Side-chain recognition between an antibody Fv and a mannose-6-phosphate receptor domain

The target was a domain of the bovine cation-independent mannose-6-phosphate receptor, which carries newly made enzymes toward the lysosome.

Target sequence: LLCGVSDGKQRFDLSALARHSELEQNWEAVDGSQREAEKKHFFINICHRVLQTGQARGCPEDAAVCAVDKNGSKNLGRFISSPTREKGNIQLSYSDGDECGGGQKIITNITLMCKPGDLESAPVLTTSRADGCFYEFEWRTAAACVL

Starting Fv: VH: QVQLVQSGAEVKKPGASVKVSCKAFGYTFTGYYLHWVRQAPGQGLEWVGWINPNSGGTNYAQKFKGRVTMTRDTSISTAYMELSRLRSDDTAVYYCARDEGYSYGFFDYWGQGTMVTVSS VL: DIQMTQSPSSVSASVGDRVTIACRASQSISSYLNWYQQRPGKAPQLLIYAASSLQSGVPSRFSGSGSGTDFTLTINSLQPEDFATYYCQQSYRIPETFGGGTKLEIK

Structure prediction before any mutation:
């Protein structure tokens, strides 16, 4: 597995967003459409499983995205595919998450968009499908810029 | 008023099992993790594990895996901790404690404690 | 496992004194550090969560500070009811662990 992508002319490397040490923190997003006590917290890593620390300490071991709410911790997808180029952006597709009904497993897509000079921005939840089987985040970051 | 009420004291022989109950009042039982923490006489606090009352999912400290089982009955808002193959060093007060929210990890309400004495 | 070391193990002080209790983690726990008071024969009660946040109903003479590995509980203007044992606890990694306790004796 690679933490980058090349299209023959341009190279991209997302490694700066990866969190490997328990001294670091997972990236985080919150579903603000929920009531306070019902809010779903998302813990996200790039090209790596989430760190099992803090509110994420009970997350499944192999989750690359983990949701934590009143129902516990859920695996929203694993890092088992390399990033791809998608219409000028970079897409990470985390798949093979927890079961979500009908034999389906949760998938999470992260679309990373180049924003020069901004390495410390955060992912934003843009889609949460009603059946709980699909999540989409967008992330504007310098890490998504061509090398 | 949030309250956790535990079952009464138990005296057991080595090798037996004990099951301690913790009944919740005054809040939505399935909305908060419950932890079990024990305290041997004159000693400090030791974490045993947690249960998510909504899902039934558990996590145990390694030293108790294989001997502890945490369960709950949501119809009566009650959590249980069963500890098997008891030995004298399991003598302790066993507390249930509510985790504020979903795995935040601080215990805002505690039961009164259940003394378990293991002696020959 | 993350080991939590409290110091001192006991302290004797007078009403009105300022008392500080230290708690050190064996690795960084960010601010996932909580403080509890336990009076003799009673269950612990939460004082401080997230290193410095005061639990509802706890007197303002209690305060917490620190992050990373070194944390402090401070009691300003000690009162007779503060006779108790104090524990820190980390909630950063499983298994959750407690410090060994600090027994506060009031002269």
């Amino acid at each position: 597995l690679l933490c980058g992508v090349s299209d023959g002319k341009q190279r991209f490397d997302l490694s700066a967003l990866a969190r490997h040490s328990e001294l670091e923190q997972n990236w985080e997003a919150v579903d603000g459409s929920q009531r306070e006590a019902e809010k779903k917290h998302f813990f996200i890593n790039i090209c790596h499983r989430v760190l099992q620390t803090g509110q994420a300490r009970g997350c499944p071991e192999d989750a690359a995205v983990c949701a934590v709410d009143k129902n516990g911790s859920k695996n929203l997808g694993r890092f088992i595919s390399s990033p791809t180029r998608e219409k000028g952006n970079i897409q990470l597709s985390y798949s093979d998450g927890d079961e979500c009904g009908g034999g389906q497993k949760i998938i999470t897509n992260i679309t990373l968009m180049c924003k020069p000079g901004d390495l410390e921005s955060a992912p934003v939840l843009t889609t949460s499908r009603a059946d709980g089987c699909f999540y989409e985040f967008e992330w504007r970051t310098a890490a998504a810029c061509v090398l | 008023q949030v309250q956790l009420v535990q079952s009464g004291a138990e005296v057991k022989k080595p090798g037996a099992s004990v099951k301690v109950s913790c009944k919740a009042f005054g809040y939505t039982f399935t909305g908060y993790y419950l932890h079990w923490v024990r305290q041997a006489p004159g000693q400090g606090l030791e974490w045993v594990g947690w249960i998510n009352p909504n899902s039934g999912g558990t996590n145990y400290a390694q030293k108790f895996k294989g001997r502890v089982t945490m369960t709950r009955d949501t119809s009566i808002s009650t959590a249980y901790m069963e500890l098997s193959r008891l030995r004298s060093d399991d003598t302790a007060v066993y507390y249930c404690a509510r985790d504020e929210g979903y795995s935040y990890g601080f215990f805002d309400y505690w039961g009164q404690g259940t003394m378990v004495t293991v002696s020959s | 496992d993350i080991q939590m070391t409290q110091s001192p193990s006991s302290v004797s002080a007078s009403v009105g004194d300022r008392v500080t209790i230290a708690c050190r983690a064996s690795q960084s726990i960010s601010s996932y550090l909580n403080w509890y008071q336990q009076r003799p024969g009673k269950a612990p009660q939460l004082l401080i969560y997230a290193a410095s946040s005061l639990q509802s109903g706890v007197p303002s003479r209690f305060s917490g500070s620190g992050s990373g590995t070194d944390f402090t509980l401070t009691i300003n203007s000690l009162q007779p009811e503060d006779f108790a044992t104090y524990y820190c606890q980390q909630s950063y990694r499983i298994p959750e662990t407690f410090g060994g306790g600090t027994k506060l004796e009031i002269k």

The site consisted mostly of target loops, around Glu22 to Gln25, Gln52 to Pro60 and Asp69 to Gly72, together with the strand residues His41, Phe43 and Val68. Antibody residues are always marked VH or VL, and unmarked residues belong to the target. Numbering is sequential along each chain. All structures and binding effects described here were computed rather than measured, and however plausible, they remain predictions. Each mutant was compared with its parent, the best design up to that point.

(1) VH Gly31Asp + VH Tyr102Trp + VL Glu96Tyr was a far poorer predicted binder than the starting Fv. In the parent, VH Tyr102 lay against Val68, Asp69 and Lys70 and hydrogen-bonded to the Ala37 backbone, while VL Glu96 formed a salt bridge with Arg57. The mutant could not be placed reliably, perhaps because it altered both attachments.

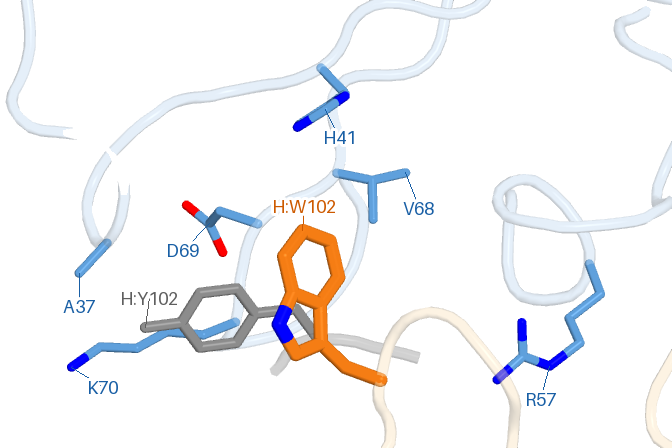
VH Tyr102Trp is shown near target Ala37, Val68, Asp69 and Lys70, with the old side chain gray, the new one orange and the target residues blue. These views use one predicted model apiece and draw its polar contacts as dashes; the text follows the consensus of the predictions, so the two can differ.

(2) With VH Gly31Asp + VL Ile94Trp + VL Glu96Tyr, predicted binding was greatly reduced. VL Ile94 and VL Glu96 had given Arg57 a nonpolar surface and a countercharge. Two aromatic replacements may have crowded the arginine, but no dependable complex emerged to show it.

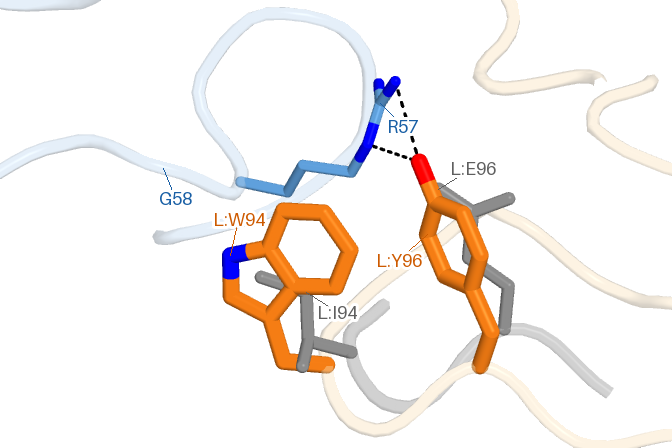
VL Ile94Trp + VL Glu96Tyr is shown beside target Arg57 and Gly58.

(3) VH Gly31Asp + VH Ser103Asp + VL Glu96Tyr was predicted to be strongly deleterious. VH Ser103 had hydrogen-bonded to the Gln55 backbone and, through its own backbone, to Arg57. The mutant's orientation was too uncertain to tell whether aspartate could do likewise.

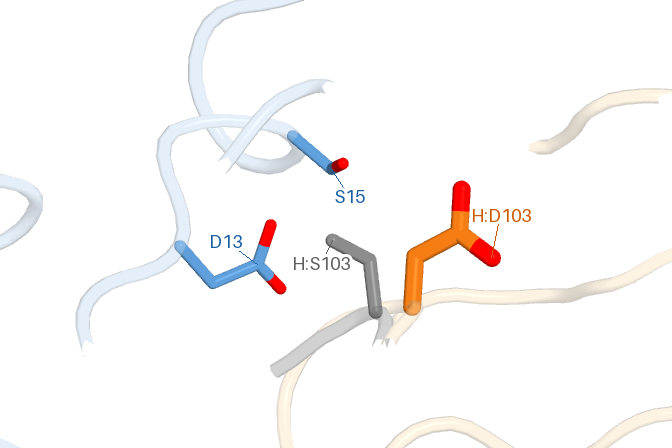
VH Ser103Asp appears near target Asp13 and Ser15, with the parent overlaid on the mutant's pose.

(4) Predicted binding fell sharply for VH Gly31Asp + VH Asn59Tyr + VL Glu96Tyr. Neither VH position had made a persistent contact, so the only direct interaction given up was the salt bridge to Arg57. No well-defined binding mode was found.

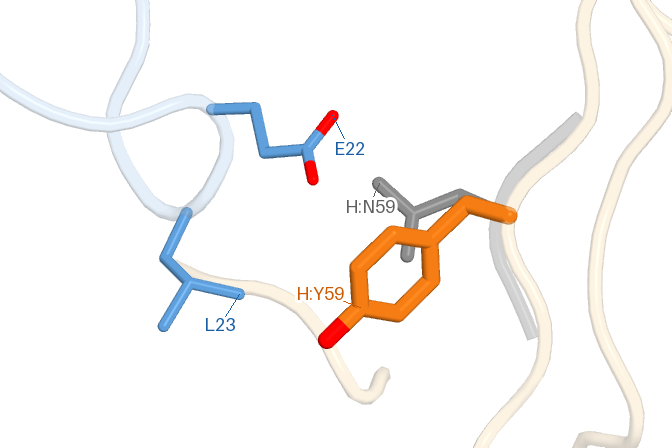
VH Asn59Tyr appears near target Glu22 and Leu23, with the parent overlaid on the mutant's pose.

(5) VH Gly31Asp + VH Gly57Arg + VL Glu96Tyr was a much poorer predicted binder. Neither glycine had engaged the target, and the mutant's placement was again unresolved. Suspicion fell on the two mutations shared by every mutant so far, particularly the one that removed the charge facing target Arg57.

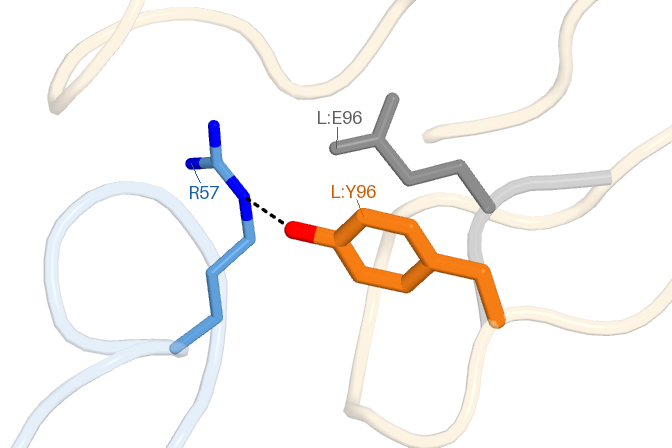
VL Glu96Tyr is shown with target Arg57.

(6) VH Gly31Asp + VH Gly57Arg + VH Ser103Asp + VL Ser30Arg + VL Glu96Tyr improved predicted binding and became the parent. VH Arg57 reached Asp98 with a salt bridge and the Ser73 backbone with a hydrogen bond, and VH Asp103 hydrogen-bonded to Gln55. VL Tyr96 held target Arg57 by packing and a hydrogen bond, a common pairing of phenol and guanidinium, although VH Trp50 and VL Ile94 lost contact with that arginine. VH Asp31 and VL Arg30 only grazed the target. Since subsets of these mutations had fared badly, the gain appeared to depend on the combination.

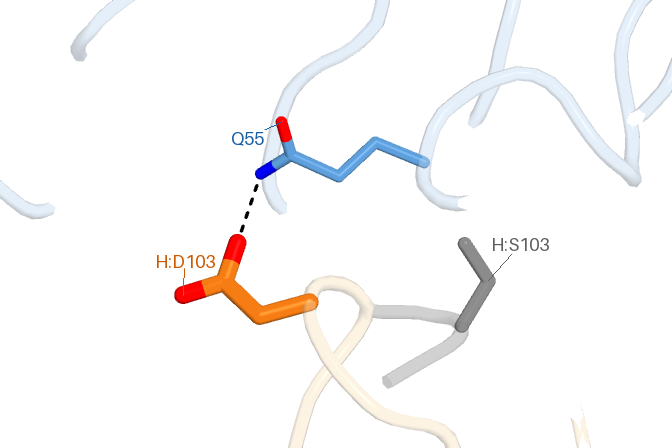
VH Ser103Asp appears beside target Gln55, with the parent overlaid on the mutant's pose.

(7) VH Asn52Ser + VH Asp103Arg + VH Gly105Asn + VL Tyr32Leu was predicted to be deleterious. The Fv docked differently. VH Arg103 paired with Glu28, VH Ser52 bonded to Glu38 instead of the Asn71 backbone, VH Asn105 reached the Asp69 backbone, and VL Leu32 met Gly58 instead of Gly54. These new contacts apparently did not repay the loss of the old arrangement.

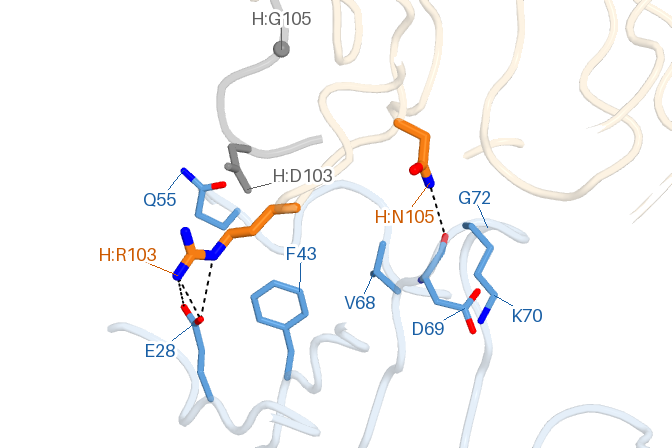
VH Asp103Arg + VH Gly105Asn is shown among target Glu28, Phe43, Gln55 and Asp69.

(8) The reversions VH Arg57Gly + VH Asp103Ser + VL Arg30Ser greatly reduced predicted binding. They removed the side chain that had reached Asp98 and Ser73, and no reliable complex remained. This mutant differed from the start only by VH Gly31Asp + VL Glu96Tyr, so that pair evidently needed support from other mutations.

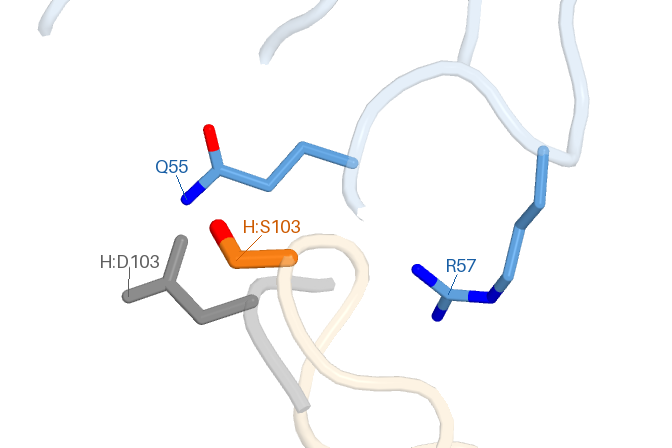
VH Asp103Ser is shown with target Gln55 and Arg57.

(9) VH Asp103Ser + VL Ser91Asp was a far poorer predicted binder. Both parental residues had bonded to target Arg57 through their backbones, and the mutant had no settled orientation. A carboxylate may have been hard to accommodate at VL position 91, but the two mutations were not separated.

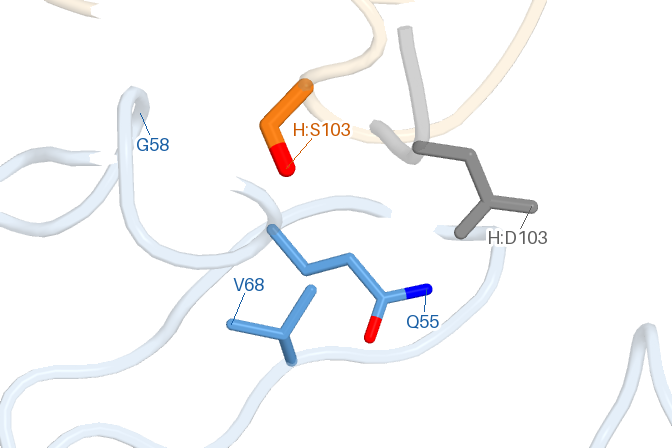
VH Asp103Ser appears near target Gln55, Gly58 and Val68, with the parent overlaid on the mutant's pose.

(10) VH Arg57Gly + VH Asn59Tyr + VH Asp99Glu + VH Glu100Pro + VH Gly101Trp was predicted to be beneficial, and all five mutations were carried forward. In CDR-H3, VH Glu99, one methylene longer than aspartate, formed a salt bridge with target Arg57, supplying the countercharge once provided by VL Glu96. VH Trp101 spread its indole over His41, Asp69 and Lys70, while VH Tyr102 left the latter two for His41. The other three new residues made no lasting contact. The added ion pair and packing plausibly outweighed the lost bridge to Asp98.

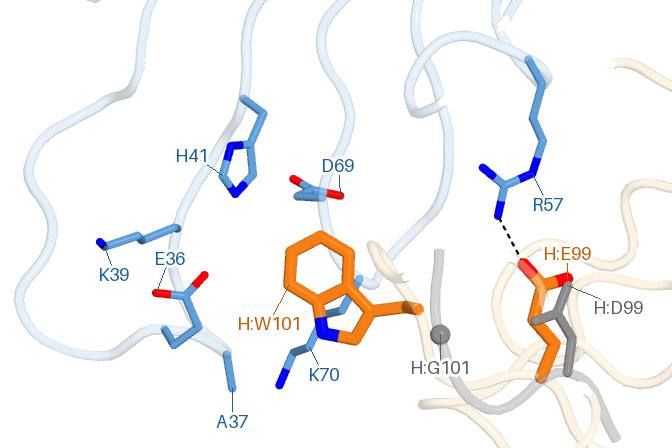
VH Gly101Trp + VH Asp99Glu is shown with target His41, Arg57, Asp69 and Lys70.

(11) For VH Asn54Asp + VH Asp103Ser, predicted binding was greatly reduced. VH Asn54 had packed against Asn71 and hydrogen-bonded to it, whereas aspartate, which lacks the amide donor, scarcely reached it. VH Ser103 kept the backbone bonds to Gln55 and Arg57, making VH Asn54Asp the likelier cause. Contacts to Phe43, Gln55 and Arg57 were also lost elsewhere.

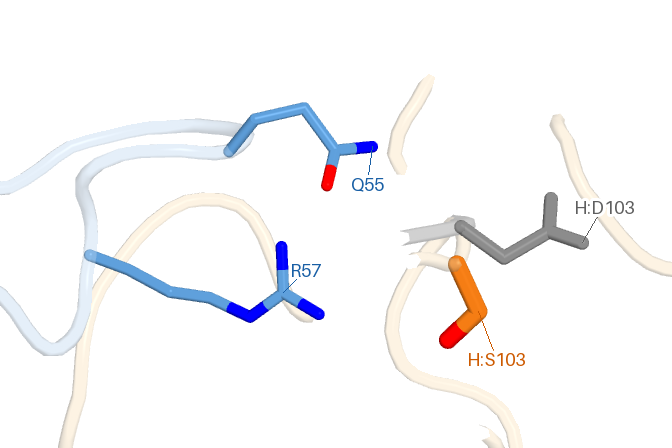
VH Asp103Ser is drawn beside target Gln55 and Arg57.

(12) VH Lys65Gln + VH Asp103Ser + VL Ser31Arg was a better predicted binder and replaced the parent. Neither VH framework position 65 nor VL position 31 engaged the target before or after, and VH Ser103 preserved the backbone bonds. VH Asn52 gained packing against Asn71, but the contacts otherwise left the improvement unexplained. The result did strengthen the case against VH Asn54Asp in mutant 11.

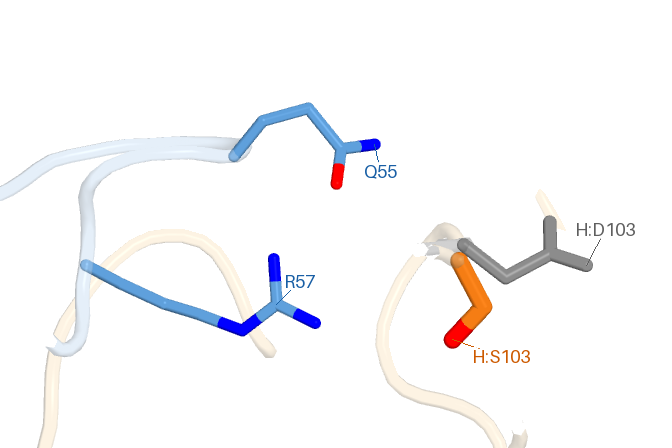
Target Gln55 and Arg57 are drawn with VH Asp103Ser.

(13) VH Tyr59Arg + VL Arg93Lys improved predicted binding, and both mutations were retained. Where tyrosine had found no steady partner, VH Arg59 in CDR-H2 rested on Gly58 and hydrogen-bonded to the backbone of target Gly58 and Cys59. Arginine's length and multiple donors suit exposed loop carbonyls. VL Lys93 kept the existing Glu22 salt bridge and Thr53 packing, so the VH mutation was the more probable contributor.

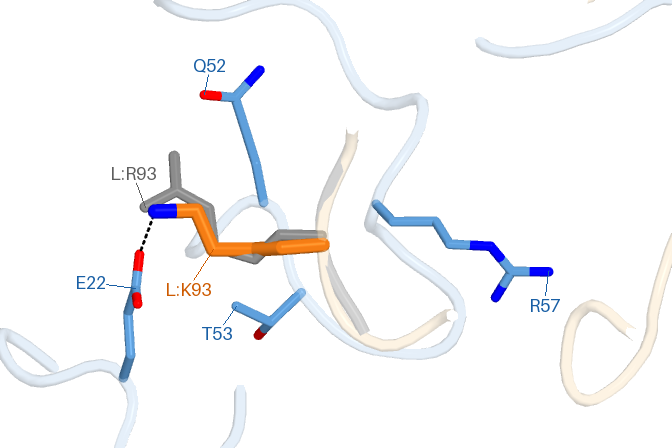
VL Arg93Lys is shown with target Glu22, Gln52, Thr53 and Arg57.

(14) VH Phe106Leu + VL Arg31Ser + VL Lys93Arg was a poorer predicted binder. The first two positions had no stable target contact in either form, and VL Arg93 kept the Glu22 salt bridge but left Thr53. In CDR-H2, VH Asn52 and VH Asn54 exchanged bonds to the Lys70 backbone for bonds to Asn71, and VH Trp50 lost Gly58, suggesting a partly indirect effect.

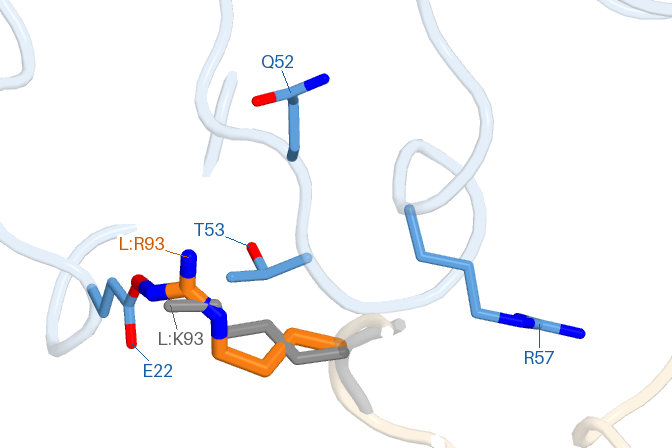
VL Lys93Arg is shown with target Glu22, Gln52, Thr53 and Arg57.

(15) VH Ser103Thr + VL Arg31Ser + VL Lys93Arg was predicted to be strongly deleterious. The mutated positions kept their contacts, and CDR-H2 rearranged as in mutant 14, which shared the two VL reversions. The branched threonine may have fitted poorly against the Gln55 loop, but the contacts did not account for so large a loss.

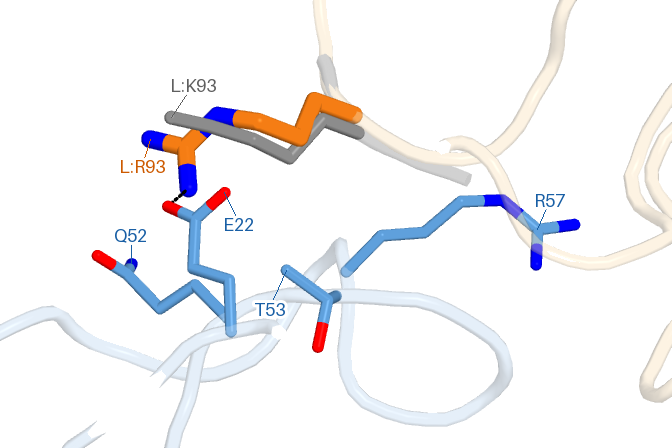
Target Glu22, Gln52, Thr53 and Arg57 are drawn around VL Lys93Arg.

(16) The single mutation VH Trp101Asp greatly reduced predicted binding. The indole had covered His41, Val68, Asp69 and Lys70, whereas aspartate merely brushed Arg57, and the CDR-H2 bonds to the Lys70 backbone disappeared too. Here the effect belonged to one position. A small anion presumably could not replace a broad ring on this partly nonpolar patch.

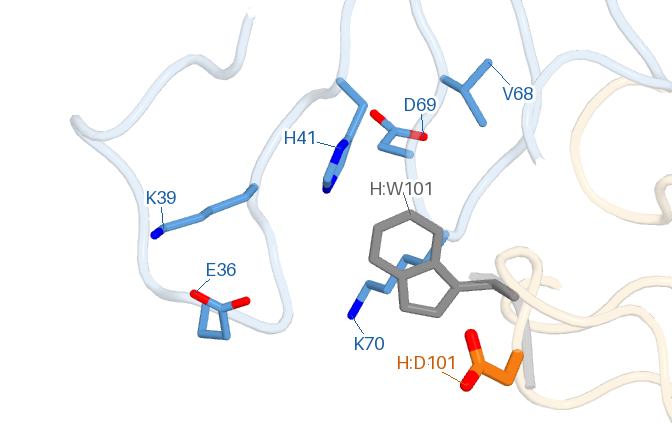
VH Trp101Asp is shown against target His41, Val68, Asp69 and Lys70.

(17) VH Ser55Lys + VL Ser28Tyr left predicted binding essentially unchanged, and the parent was kept. VL Tyr28 lay against Glu22 and Leu23, where serine had made only glancing contact, and added a backbone bond to Glu22. However, VL Gln27 lost its hydrogen bond to Glu22 and VL Lys93 its salt bridge, while VH Lys55 traded a bond to the Asn71 backbone for packing. Gains and losses seemed to cancel.

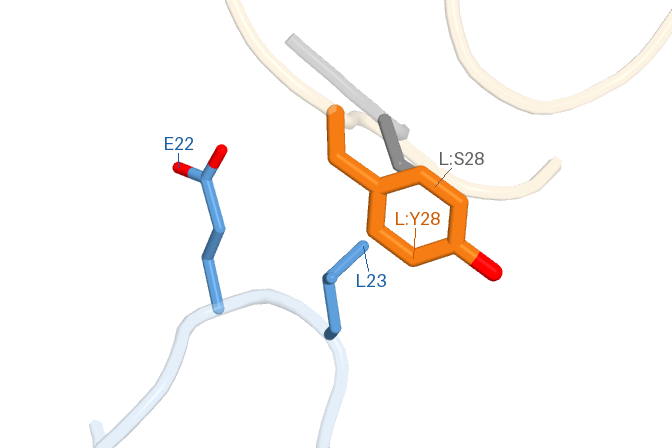
VL Ser28Tyr is shown beside target Glu22 and Leu23.

(18) VL Ser28Tyr + VL Tyr92Trp was predicted to be neutral and was not adopted. VL Trp92 preserved the packing against Thr53 and Gly54 and the main-chain bond to Gly54, but not tyrosine's bond to the Glu22 backbone. New contact between VL Tyr28 and Leu23 may have offset that loss.

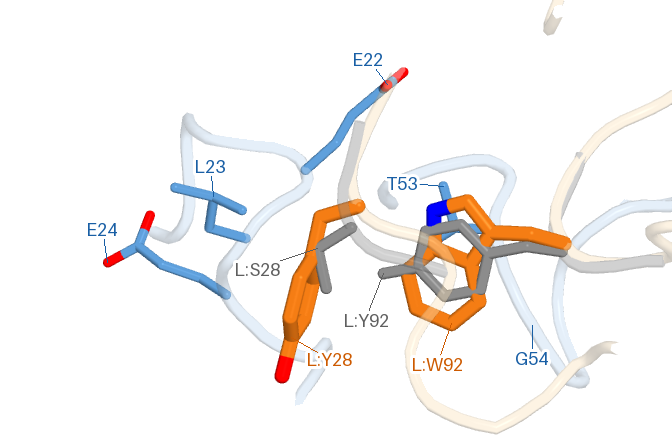
VL Tyr92Trp + VL Ser28Tyr is shown with target Glu22, Leu23, Thr53 and Gly54.

The best design overall was mutant 13, a far better predicted binder than the starting Fv, with a confidently modelled interface. Relative to the start it carried VH Gly31Asp + Asn59Arg + Lys65Gln + Asp99Glu + Glu100Pro + Gly101Trp and VL Ser30Arg + Ser31Arg + Arg93Lys + Glu96Tyr.

Final Fv: VH: QVQLVQSGAEVKKPGASVKVSCKAFGYTFTDYYLHWVRQAPGQGLEWVGWINPNSGGTRYAQKFQGRVTMTRDTSISTAYMELSRLRSDDTAVYYCAREPWYSYGFFDYWGQGTMVTVSS VL: DIQMTQSPSSVSASVGDRVTIACRASQSIRRYLNWYQQRPGKAPQLLIYAASSLQSGVPSRFSGSGSGTDFTLTINSLQPEDFATYYCQQSYKIPYTFGGGTKLEIK

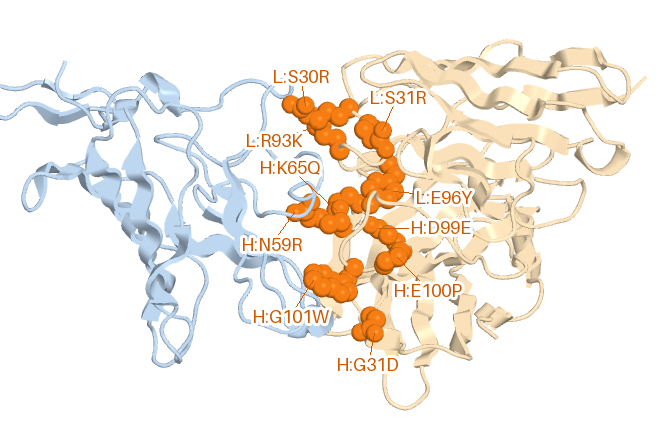
The final complex is shown with the target pale blue, the Fv pale orange and the side chains that differ from the start as orange spheres.

The predictions favored a binder that surrounded target Arg57, with a carboxylate from VH Glu99, packing from VL Ile94 and VL Tyr96, and backbone bonds from VH Ser103 and VL Ser91. Beside this they favored large aromatics, VH Trp101 and VH Tyr102, over the surface formed by His41, Phe43 and Val68 to Lys70. Only the tryptophan's importance was tested in isolation.

At the edges, the favored side chains were mostly polar. VH Asn52, VH Asn54, VH Ser55 and VH Arg59 hydrogen-bonded to loop backbone, VH Asp31 paired with Lys70, and a cation at VL position 93 paired with Glu22. Either tyrosine or tryptophan at VL position 92 covered Thr53 and Gly54.

The predictions argued against aspartate at VH position 101 and against removing the VL Glu96 charge without supporting changes. Less certainly, because other mutations accompanied them, they disfavored aspartate at VH position 54 or VL position 91 and threonine at VH position 103. Mutants with extra aromatic bulk near Glu22 and Leu23 brought no net predicted gain.